# Side-chain replacements in a nanobody designed against UPF0102 protein IL0423

The starting design was a 122-residue nanobody (VHH), modelled against a helical stretch and the C-terminal segment of UPF0102 protein IL0423 from *Idiomarina*. All structures and all effects on binding described here were computed by structure prediction, and none was measured in the laboratory.

Target sequence: MQEVVTGKRAELLSAEFLKKNNLTIICKNYRIDGGEVDIIARDGHYWVFCEVKFRDDESFAAVIEQIQPQQCRRIRYTARHYLLSNNIDEHTAAIRFDVIAIVGQPTKIEWFKDAF

Starting nanobody sequence: EVQLVESGGGLVQPGGSLTLSCAASGFTSSISIMAWYRQAPGKKRELVAGITRRGSTFYADSVKGRFTISRDNAKNSVYLQMNSLRAEDTAVYYCAAFSVGLDPSQRAGWYWGQGTLVTVSS

Predicted complex (target, then binder):
């Protein structure tokens, strides 16, 4: 029996994947009025703001087709709020926006560094 | 707006090589991802390879080790080097670009070229 991957499980798998790749998870599901970021992490000097995309079969459209510009803008807006709230100067900080795609069975993870 | 023009398609024998090129023009400053897709007759369009502004690459499993994507930001161009070609690689190959739309007057989202045919046949 194949197990259905949910959005919540996709976020857990993504966080584990990032940790395995030597990133430190700082925050999950950071939310403000006007936006949200699924995972905030550190990769060396980079502040990494990750969007998690879940796909449930192998006949899906490419994960990059799921990236929507309005969502990208909301994530960037939310990231700016996070940096300001933590006294991090966005003009001097190293910032990266990544997408992690989780696809069905067998479970595959695609990591799109600096996707937007 | 962004226009994408592919070139380099053609007829090639199995085991052969081919290089596809795609030049982007128009408002290219907000392009974050460039990619190659392909569509064989009777099949869904599928991702082949993609590359981000800073050179991170990703590939479909079926082409890993055989295809290489690269990007020349000075020329606003993306390339697909296809080696060890097989009959199942026969398809129309499409260049695609994702624009973040940092300028409100520009359409954000995906742009697509018209495609270039690759035929792998003995």
């Amino acid at each position: 029996m194949q197990e259905v991957v949910t959005g919540k499980r996709a976020e857990l798998l993504s966080a584990e994947f990032l940790k395995k790749n030597n990133l430190t998870i700082i925050c999950k599901n950071y939310r403000i009025d006007g936006g949200e970021v699924d995972i905030i992490a550190r990769d060396g000097h980079y502040w990494v703001f990750c969007e998690v995309k879940f796909r449930d079969d192998e006949s899906f459209a490419a994960v990059i087709e799921q990236i929507q510009p309005q969502q990208c803008r909301r994530i960037r807006y939310t990231a700016r709020h996070y940096l300001l709230s933590n006294n991090i100067d966005e003009h001097t900080a190293a910032i990266r926006f990544d997408v992690i795609a989780i696809v069905g069975q067998p479970t595959k993870i695609e990591w799109f560094k600096d996707a937007f | 707006e962004v226009q994408l023009v592919e070139s380099g398609g053609g007829l090639v024998q199995p085991g052969g090589s081919l290089t596809l090129s795609c030049a982007a023009s128009g408002f290219t400053s907000s392009i974050s991802i460039m990619a190659w897709y392909r569509q064989a007759p009777g099949k869904k369009r599928e991702l082949v390879a993609g590359i981000t502004r800073r050179g991170s690459t990703f590939y479909a499993d079926s082409v890993k080790g055989r295809f290489t994507i690269s990007r020349d930001n000075a020329k606003n161009s993306v390339y697909l080097q296809m080696n060890s070609l097989r009959a199942e690689d026969t398809a129309v190959y499409y260049c695609a670009a994702f624009s973040v739309g940092l300028d409100p007057s520009q359409r954000a989202g995906w742009y697509w070229g018209q495609g270039t045919l690759v035929t792998v046949s003995s």

Residues are numbered sequentially along each chain, without an antibody numbering scheme. The binder's CDR1 and CDR2 lay along the end of the target chain. Binder Ser32 and Ile33 met target Ala115, binder Thr52 hydrogen-bonded to the backbone of target Lys113, and binder Arg53 and Arg54 formed salt bridges with target Asp114. Binder Phe58 rested against target Ile64 and Phe112.

In CDR3, Phe98 covered target Ile67, Pro69 and Cys72, while binder Val100, Ala108 and Trp110 touched target Phe116, Pro69 and Ile64, respectively. Framework Tyr37 lay against target Glu65. Each design below was compared with its parent sequence, the best design at that point.

## 1. Phe98→Trp and Ala108→Met

Predicted binding was weaker with Phe98→Trp and Ala108→Met, both in CDR3. In the parent sequence these positions shared target Pro69, and binder Phe98 also reached target Ile67 and Cys72. The variant could not be placed reliably on the target. Larger side chains may have crowded this patch, but neither replacement could be blamed individually, and both were dropped.

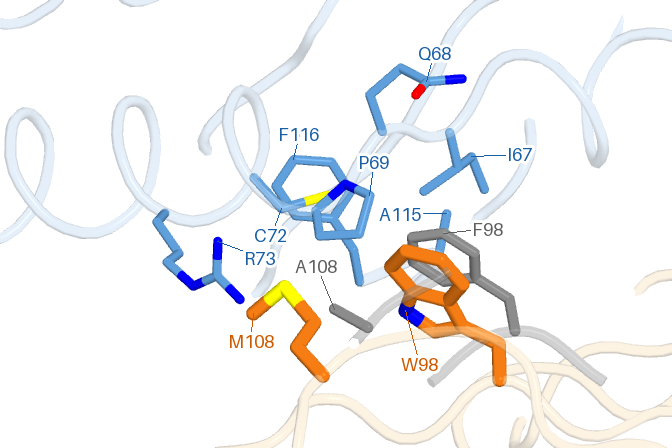
Phe98→Trp and Ala108→Met, with old side chains gray, new ones orange and target residues, including Ile67, Pro69, Cys72 and Arg73, blue. Each close-up shows one of several predicted models, with close polar atoms joined by dashes; the text follows the consensus of the predictions, so the two can differ.

## 2. Arg54→Gly

The CDR2 replacement Arg54→Gly was strongly favored by the calculation. The arginine had made a salt bridge with target Asp114 and a hydrogen bond to target Tyr46, whereas glycine only grazed target Lys113 and Asp114. Its neighbours gained, however: binder Arg53 formed a main-chain hydrogen bond with target Asp114, and binder Thr52 settled against target Ala115. A small, flexible residue probably let the loop fit the target backbone more closely, outweighing the lost salt bridge. This design became the parent sequence.

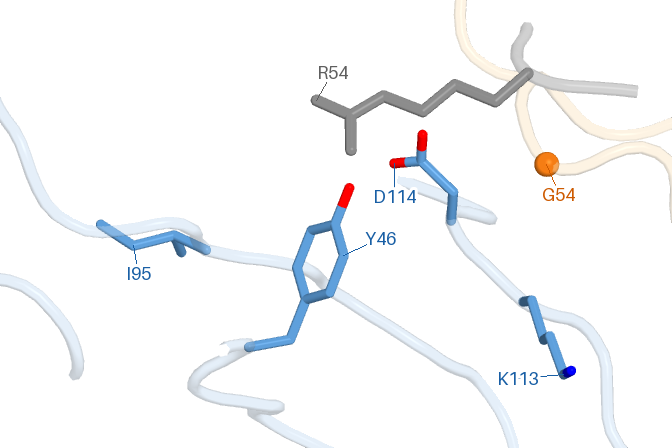
Arg54→Gly beside target Tyr46, Lys113 and Asp114.

## 3. Gly109→Met

Gly109→Met, in CDR3, was predicted to be very damaging. Glycine had lightly touched target Pro69, and methionine found no consistent partner. Binder Val100 gained contact with target Arg76 but lost its backbone hydrogen bond to target Arg73, suggesting that the added side chain disturbed the loop. Glycine was retained.

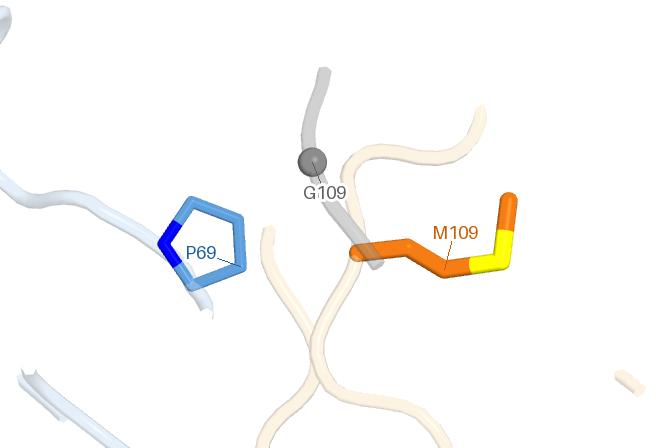
Gly109→Met near target Pro69.

## 4. Thr52→His

The calculation strongly disfavored Thr52→His in CDR2. Threonine had fitted against target Phe112 and Ala115 while hydrogen-bonding to the backbone of target Lys113. No dependable arrangement of the complex emerged with histidine, so its contacts were unknown. Its ring was plausibly too large for a site suited to a short side chain with a hydroxyl group, and threonine stayed.

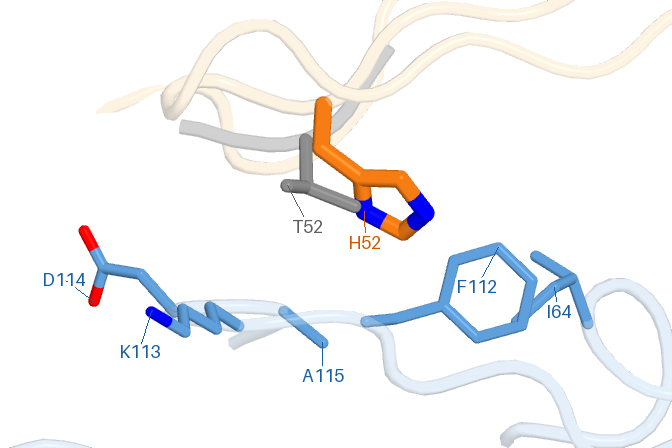
Thr52→His among target Phe112, Lys113, Asp114 and Ala115.

## 5. Thr57→Val and Ala108→Asp

Together, Thr57→Val in CDR2 and Ala108→Asp in CDR3 gave stronger predicted binding. Binder position 57 only brushed target Phe112, before and after. Position 108 exchanged a nonpolar contact with target Pro69 for a salt bridge with target Arg73. Binder Val100 also came to rest against target Cys72 and Arg73, although it lost its backbone hydrogen bond to the latter. The charge pair was the more visible explanation, but the replacements were not tested apart. Both entered the parent sequence.

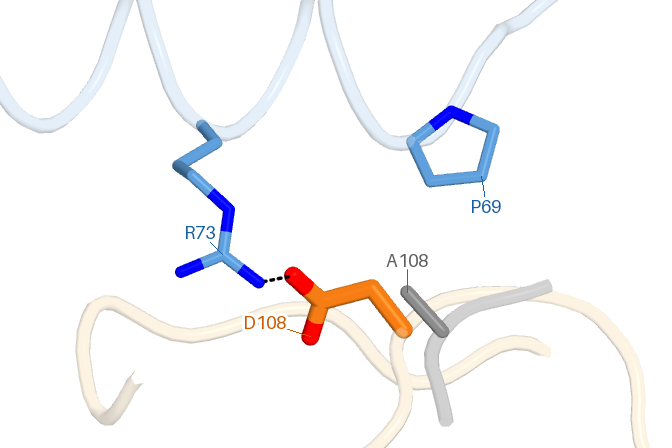
Ala108→Asp with target Pro69 and Arg73.

## 6. Ser32→Phe and Gly109→Ile

Combining Ser32→Phe in CDR1 with Gly109→Ile in CDR3 made predicted binding much weaker. Phenylalanine lay against target Ala115 and Phe116 but could not reproduce serine's hydrogen bond to the Ala115 backbone. Isoleucine made fuller contact with target Pro69 than glycine had. Meanwhile, binder Arg53 lost hydrogen bonds to the backbone of target Asp114 and Phe116. Added bulk at either site may have displaced CDR2, and neither replacement was kept.

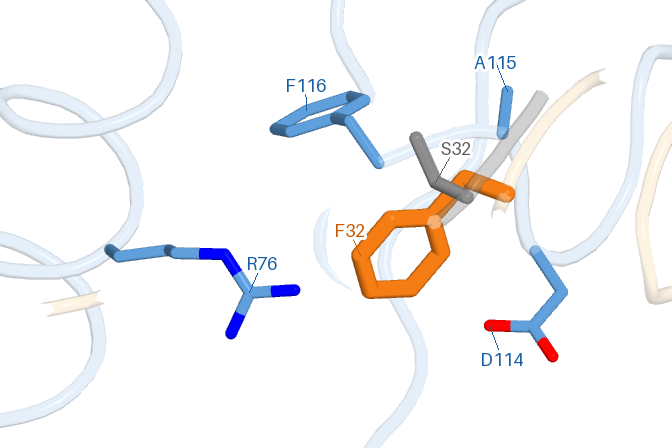
Ser32→Phe beside target Arg76, Asp114, Ala115 and Phe116.

## 7. Asp108→Ile

Asp108→Ile was heavily disfavored by the calculation. Isoleucine touched target Pro69 and Arg73 but could not form the aspartate's salt bridge. Binder Val100 shifted its contact from target Arg73 to Arg76, and binder Arg53 lost its hydrogen bond to the backbone of target Phe116. The cost could have come from the missing charge, the branched bulk or both. Aspartate remained in CDR3.

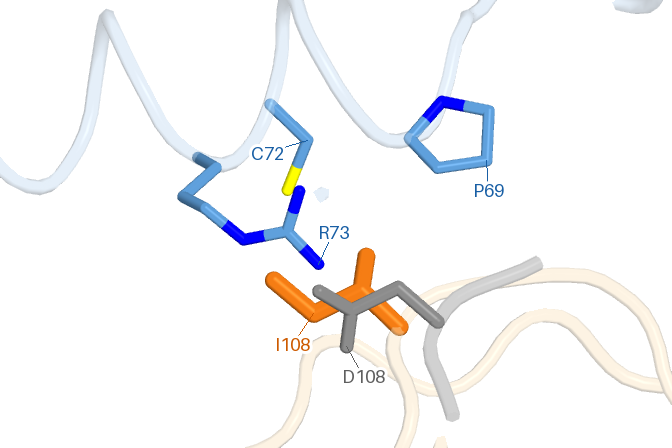
Asp108→Ile against target Pro69, Cys72 and Arg73.

## 8. Gly54→Ile

Predicted binding was far weaker after Gly54→Ile. In the parent sequence, this CDR2 glycine made a main-chain hydrogen bond with target Lys113. Isoleucine instead pressed against target Lys113 and Asp114. Binder Arg53 lost its main-chain bond to target Asp114, and binder Thr52 drew away from target Ala115. As with arginine, a large side chain here appeared to obstruct backbone pairing, and glycine was kept.

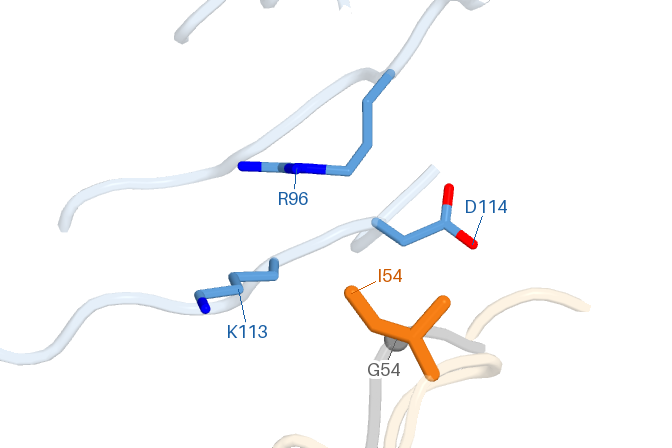
Gly54→Ile near target Arg96, Lys113 and Asp114.

## 9. Val57→Pro

Val57→Pro was predicted to be tolerated, with essentially no change. Both residues had only marginal contact with target Phe112, and framework Leu47 gained a contact with target Glu65. This CDR2 side chain seemed to contribute little directly to the interface. The parent sequence kept valine.

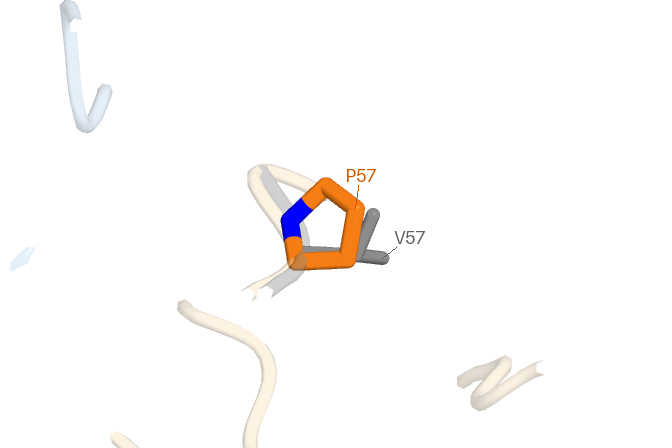
Val57→Pro, with no target residue close enough to be drawn.

## 10. Phe98→Gly and Leu102→Trp

The CDR3 pair Phe98→Gly and Leu102→Trp was predicted to be severely damaging. Glycine gave up the ring's contacts with target Ile67, Pro69 and Cys72. Whereas leucine had lain on target Arg76 and Arg80, tryptophan sat among target Ile64, Glu65, Ile67 and Ala115, with a main-chain bond to Ile67. The whole binder shifted, and its Ser32, Tyr37 and Arg53 lost interactions. Tryptophan may have moved toward the space that phenylalanine vacated. Both replacements were discarded.

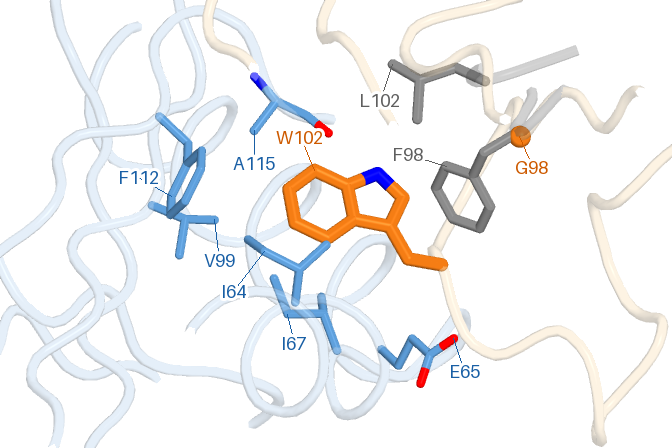
Leu102→Trp and Phe98→Gly, with the old binder laid onto the new pose, near target Ile64, Glu65, Ile67 and Ala115.

## 11. Leu102→Phe

Leu102→Phe left predicted binding about the same. Phenylalanine preserved this CDR3 position's contacts with target Arg76 and Arg80 and added Tyr77 on the same helix, while framework Leu47 reached target Glu65. The helix face apparently accepted either an aliphatic or an aromatic group. The extra contacts brought no clear benefit, and leucine stayed.

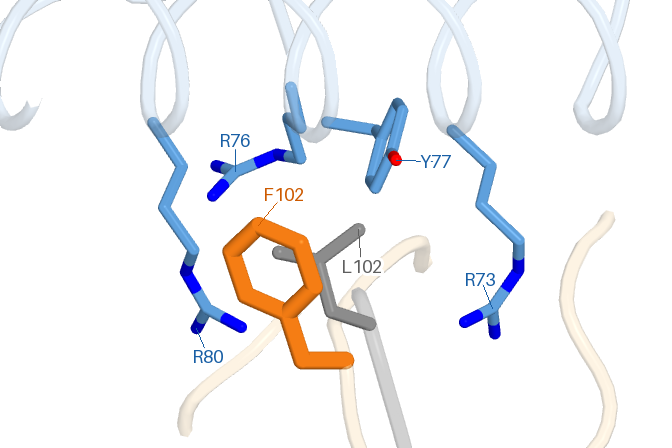
Leu102→Phe along target Arg73, Arg76, Tyr77 and Arg80.

## 12. Ser56→Met

With Ser56→Met in CDR2, predicted binding was much weaker. Serine had hydrogen-bonded to the backbone of target Trp111 and Lys113 and touched target Phe112; methionine retained only the Phe112 contact. Binder Arg53 and Gly54 also lost hydrogen bonds to the target backbone. The small hydroxyl side chain probably secured the wider CDR2 network, which a long nonpolar one could not do. Serine was retained.

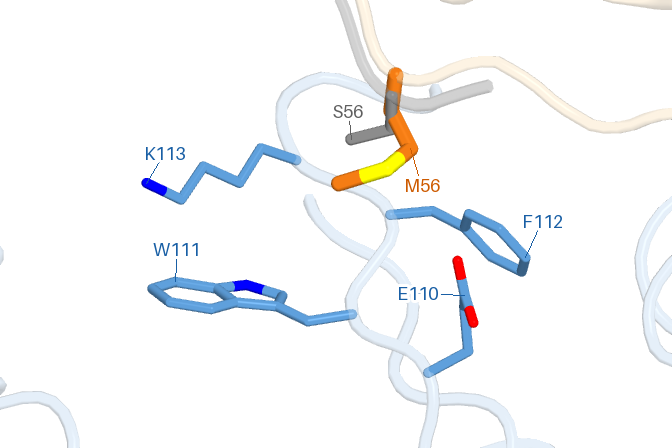
Ser56→Met beside target Trp111, Phe112 and Lys113.

## 13. Phe58→Ile

The calculation was roughly indifferent to Phe58→Ile in CDR2. Isoleucine kept the contacts with target Ala61, Ile64 and Phe112 and added target Phe60. Binder Trp110 gained contact with target Ile64, while binder Tyr37 lost its hold on target Glu65. Nonpolar character seemed to matter more here than an aromatic ring. The parent sequence was unchanged.

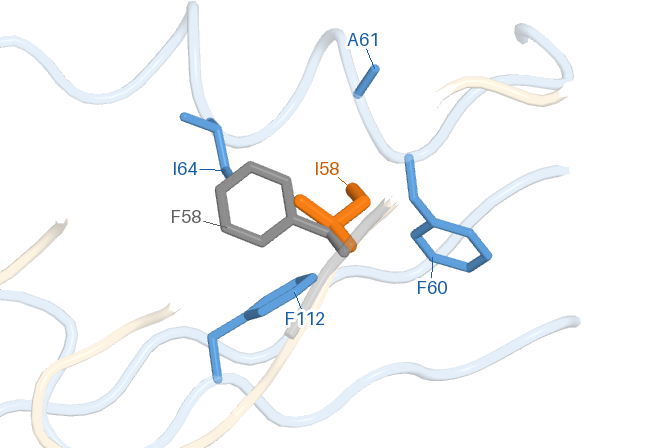
Phe58→Ile among target Phe60, Ala61, Ile64 and Phe112.

## 14. Ser56→Leu and Gly109→Leu

A design carrying Ser56→Leu in CDR2 and Gly109→Leu in CDR3 was strongly disfavored by the calculation. Its placement was too uncertain for contacts to be assigned. It removed the hydroxyl that had bonded to the backbone of target Trp111 and Lys113, and added bulk near target Pro69. Methionine had been costly at each position alone, so either leucine could have contributed. Neither was carried forward.

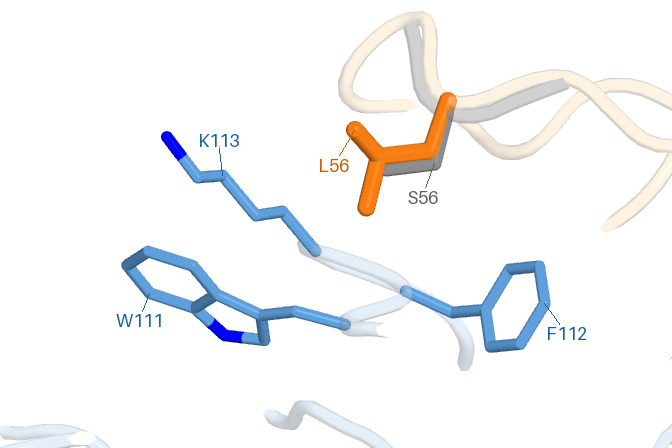
Ser56→Leu, with the variant laid onto the earlier design's pose, beside target Trp111, Phe112 and Lys113.

## 15. Ile33→Leu and Phe98→Tyr

Ile33→Leu in CDR1 and Phe98→Tyr in CDR3 together gave far weaker predicted binding. Leucine rested on target Ile64, which isoleucine had only skimmed. Tyrosine kept the ring's contacts and added a hydrogen bond to the backbone of target Ile67. Elsewhere, binder Arg53 and Gly54 lost their main-chain bonds to the target, and binder Phe58 left target Ala61. The local gains may have pulled CDR2 out of alignment, although the responsible replacement was not identified. Both were dropped.

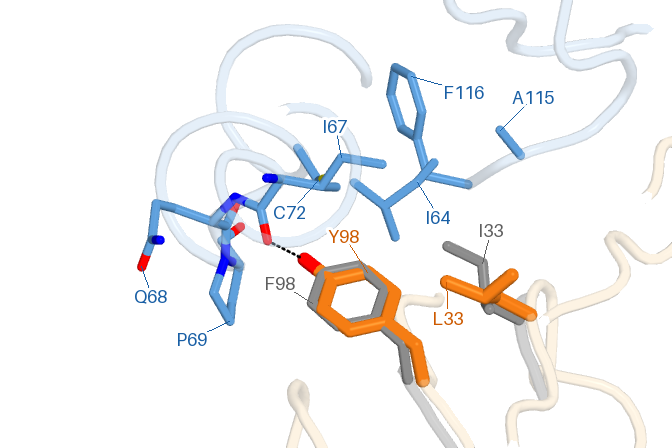
Phe98→Tyr and Ile33→Leu with target Ile64, Ile67, Pro69, Cys72 and Ala115.

## 16. Ser32→Gly

Ser32→Gly in CDR1 was predicted to be advantageous. Serine had bonded to the backbone of target Ala115 and lain against target Phe116, whereas glycine scarcely reached either. Binder Phe98 now touched target Phe116, and binder Val100 made a backbone hydrogen bond to target Arg76. Binder Arg53 lost its bond to target Phe116 but also moved away from the like charge of target Arg76. Closer seating of CDR3 and reduced repulsion may have outweighed the losses. This design became the parent sequence.

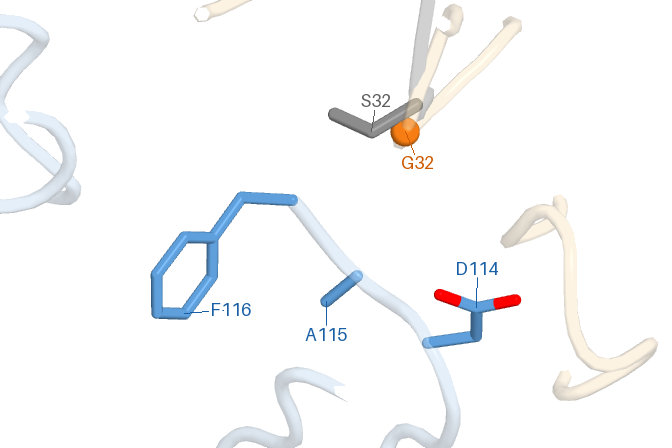
Ser32→Gly near target Asp114, Ala115 and Phe116.

## 17. Phe58→Ile and Asp108→Pro

Predicted binding hardly changed with Phe58→Ile and Asp108→Pro. In CDR2, isoleucine added target Phe60 and Ala61 to the existing contacts with Ile64 and Phe112. In CDR3, proline sat against target Pro69, and the salt bridge with target Arg73 disappeared. That bridge therefore seemed dispensable, at least in this combination, so lost charge alone was an unlikely explanation for design 7. Neither replacement was adopted.

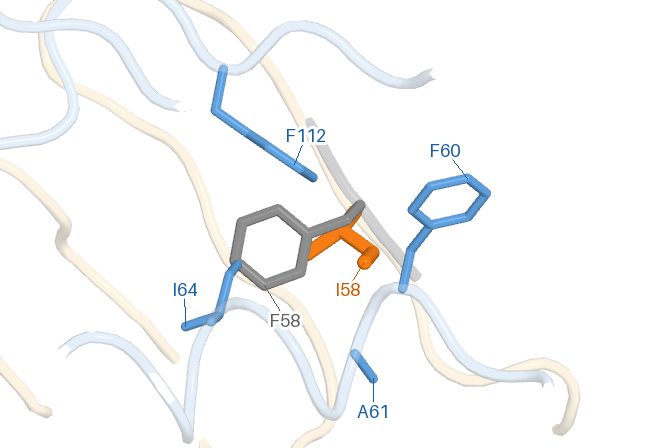
Phe58→Ile against target Phe60, Ala61, Ile64 and Phe112.

## 18. Gly109→Ile

On its own, Gly109→Ile was predicted to be highly damaging. Isoleucine increased contact with target Pro69, but binder Val100 lost its contacts with target Pro69 and Arg73, and binder Arg53 lost its main-chain bond to target Asp114. As with methionine, bulk at this CDR3 position appeared to unsettle other residues. This replacement might also have sufficed to explain design 6. Glycine was retained.

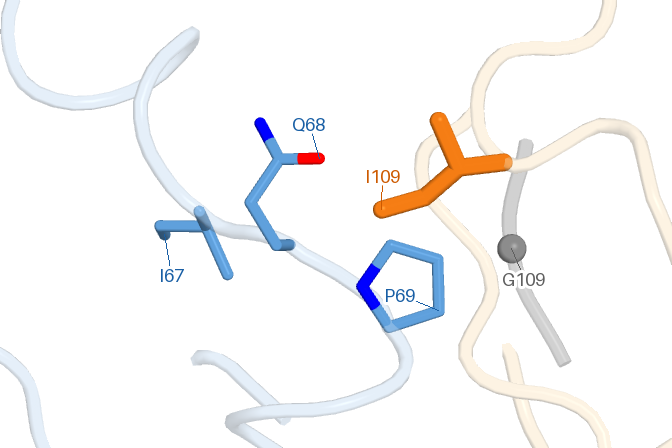
Gly109→Ile beside target Ile67, Gln68 and Pro69.

## The resulting nanobody and the target's preferences

Design 16 was the best overall. It carried Ser32→Gly, Arg54→Gly, Thr57→Val and Ala108→Asp. Its predicted binding was far stronger than that of the starting design, and its interface was modelled with confidence.

Final nanobody sequence: EVQLVESGGGLVQPGGSLTLSCAASGFTSSIGIMAWYRQAPGKKRELVAGITRGGSVFYADSVKGRFTISRDNAKNSVYLQMNSLRAEDTAVYYCAAFSVGLDPSQRDGWYWGQGTLVTVSS

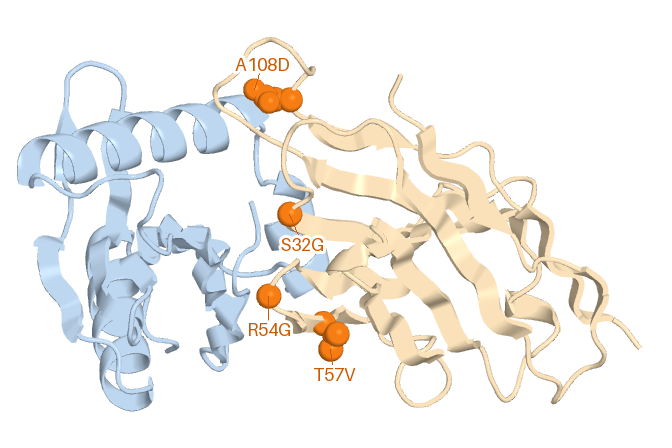
The whole final complex, with the target pale blue, the binder pale orange and side chains that differ from the start shown as orange spheres.

The predictions favored a CDR2 lying close against the target backbone from Trp111 to Asp114. This called for short hydroxyl side chains at binder positions 52 and 56 and glycine at 54, with binder Arg53 engaging target Asp114 through both charge and main chain. That main-chain bond was repeatedly lost in strongly disfavored designs. In CDR1, glycine was preferred to serine at position 32.

Nonpolar side chains carried much of the remaining modelled interface. Binder Phe98 covered target Ile67, Pro69, Cys72 and Phe116, and binder Val100 lay against target Pro69, Cys72 and Arg73. Every design that replaced Phe98 fared worse, although each also contained another replacement. Binder position 58 accepted phenylalanine or isoleucine, and position 102 leucine or phenylalanine. At binder position 108, aspartate suited target Arg73, proline was tolerated alongside Phe58→Ile, and isoleucine was disfavored.

The calculations argued against bulky side chains at binder positions 52, 54, 56 and 109, and against gaining a local contact at the expense of the backbone hydrogen bonds between CDR2 and the target.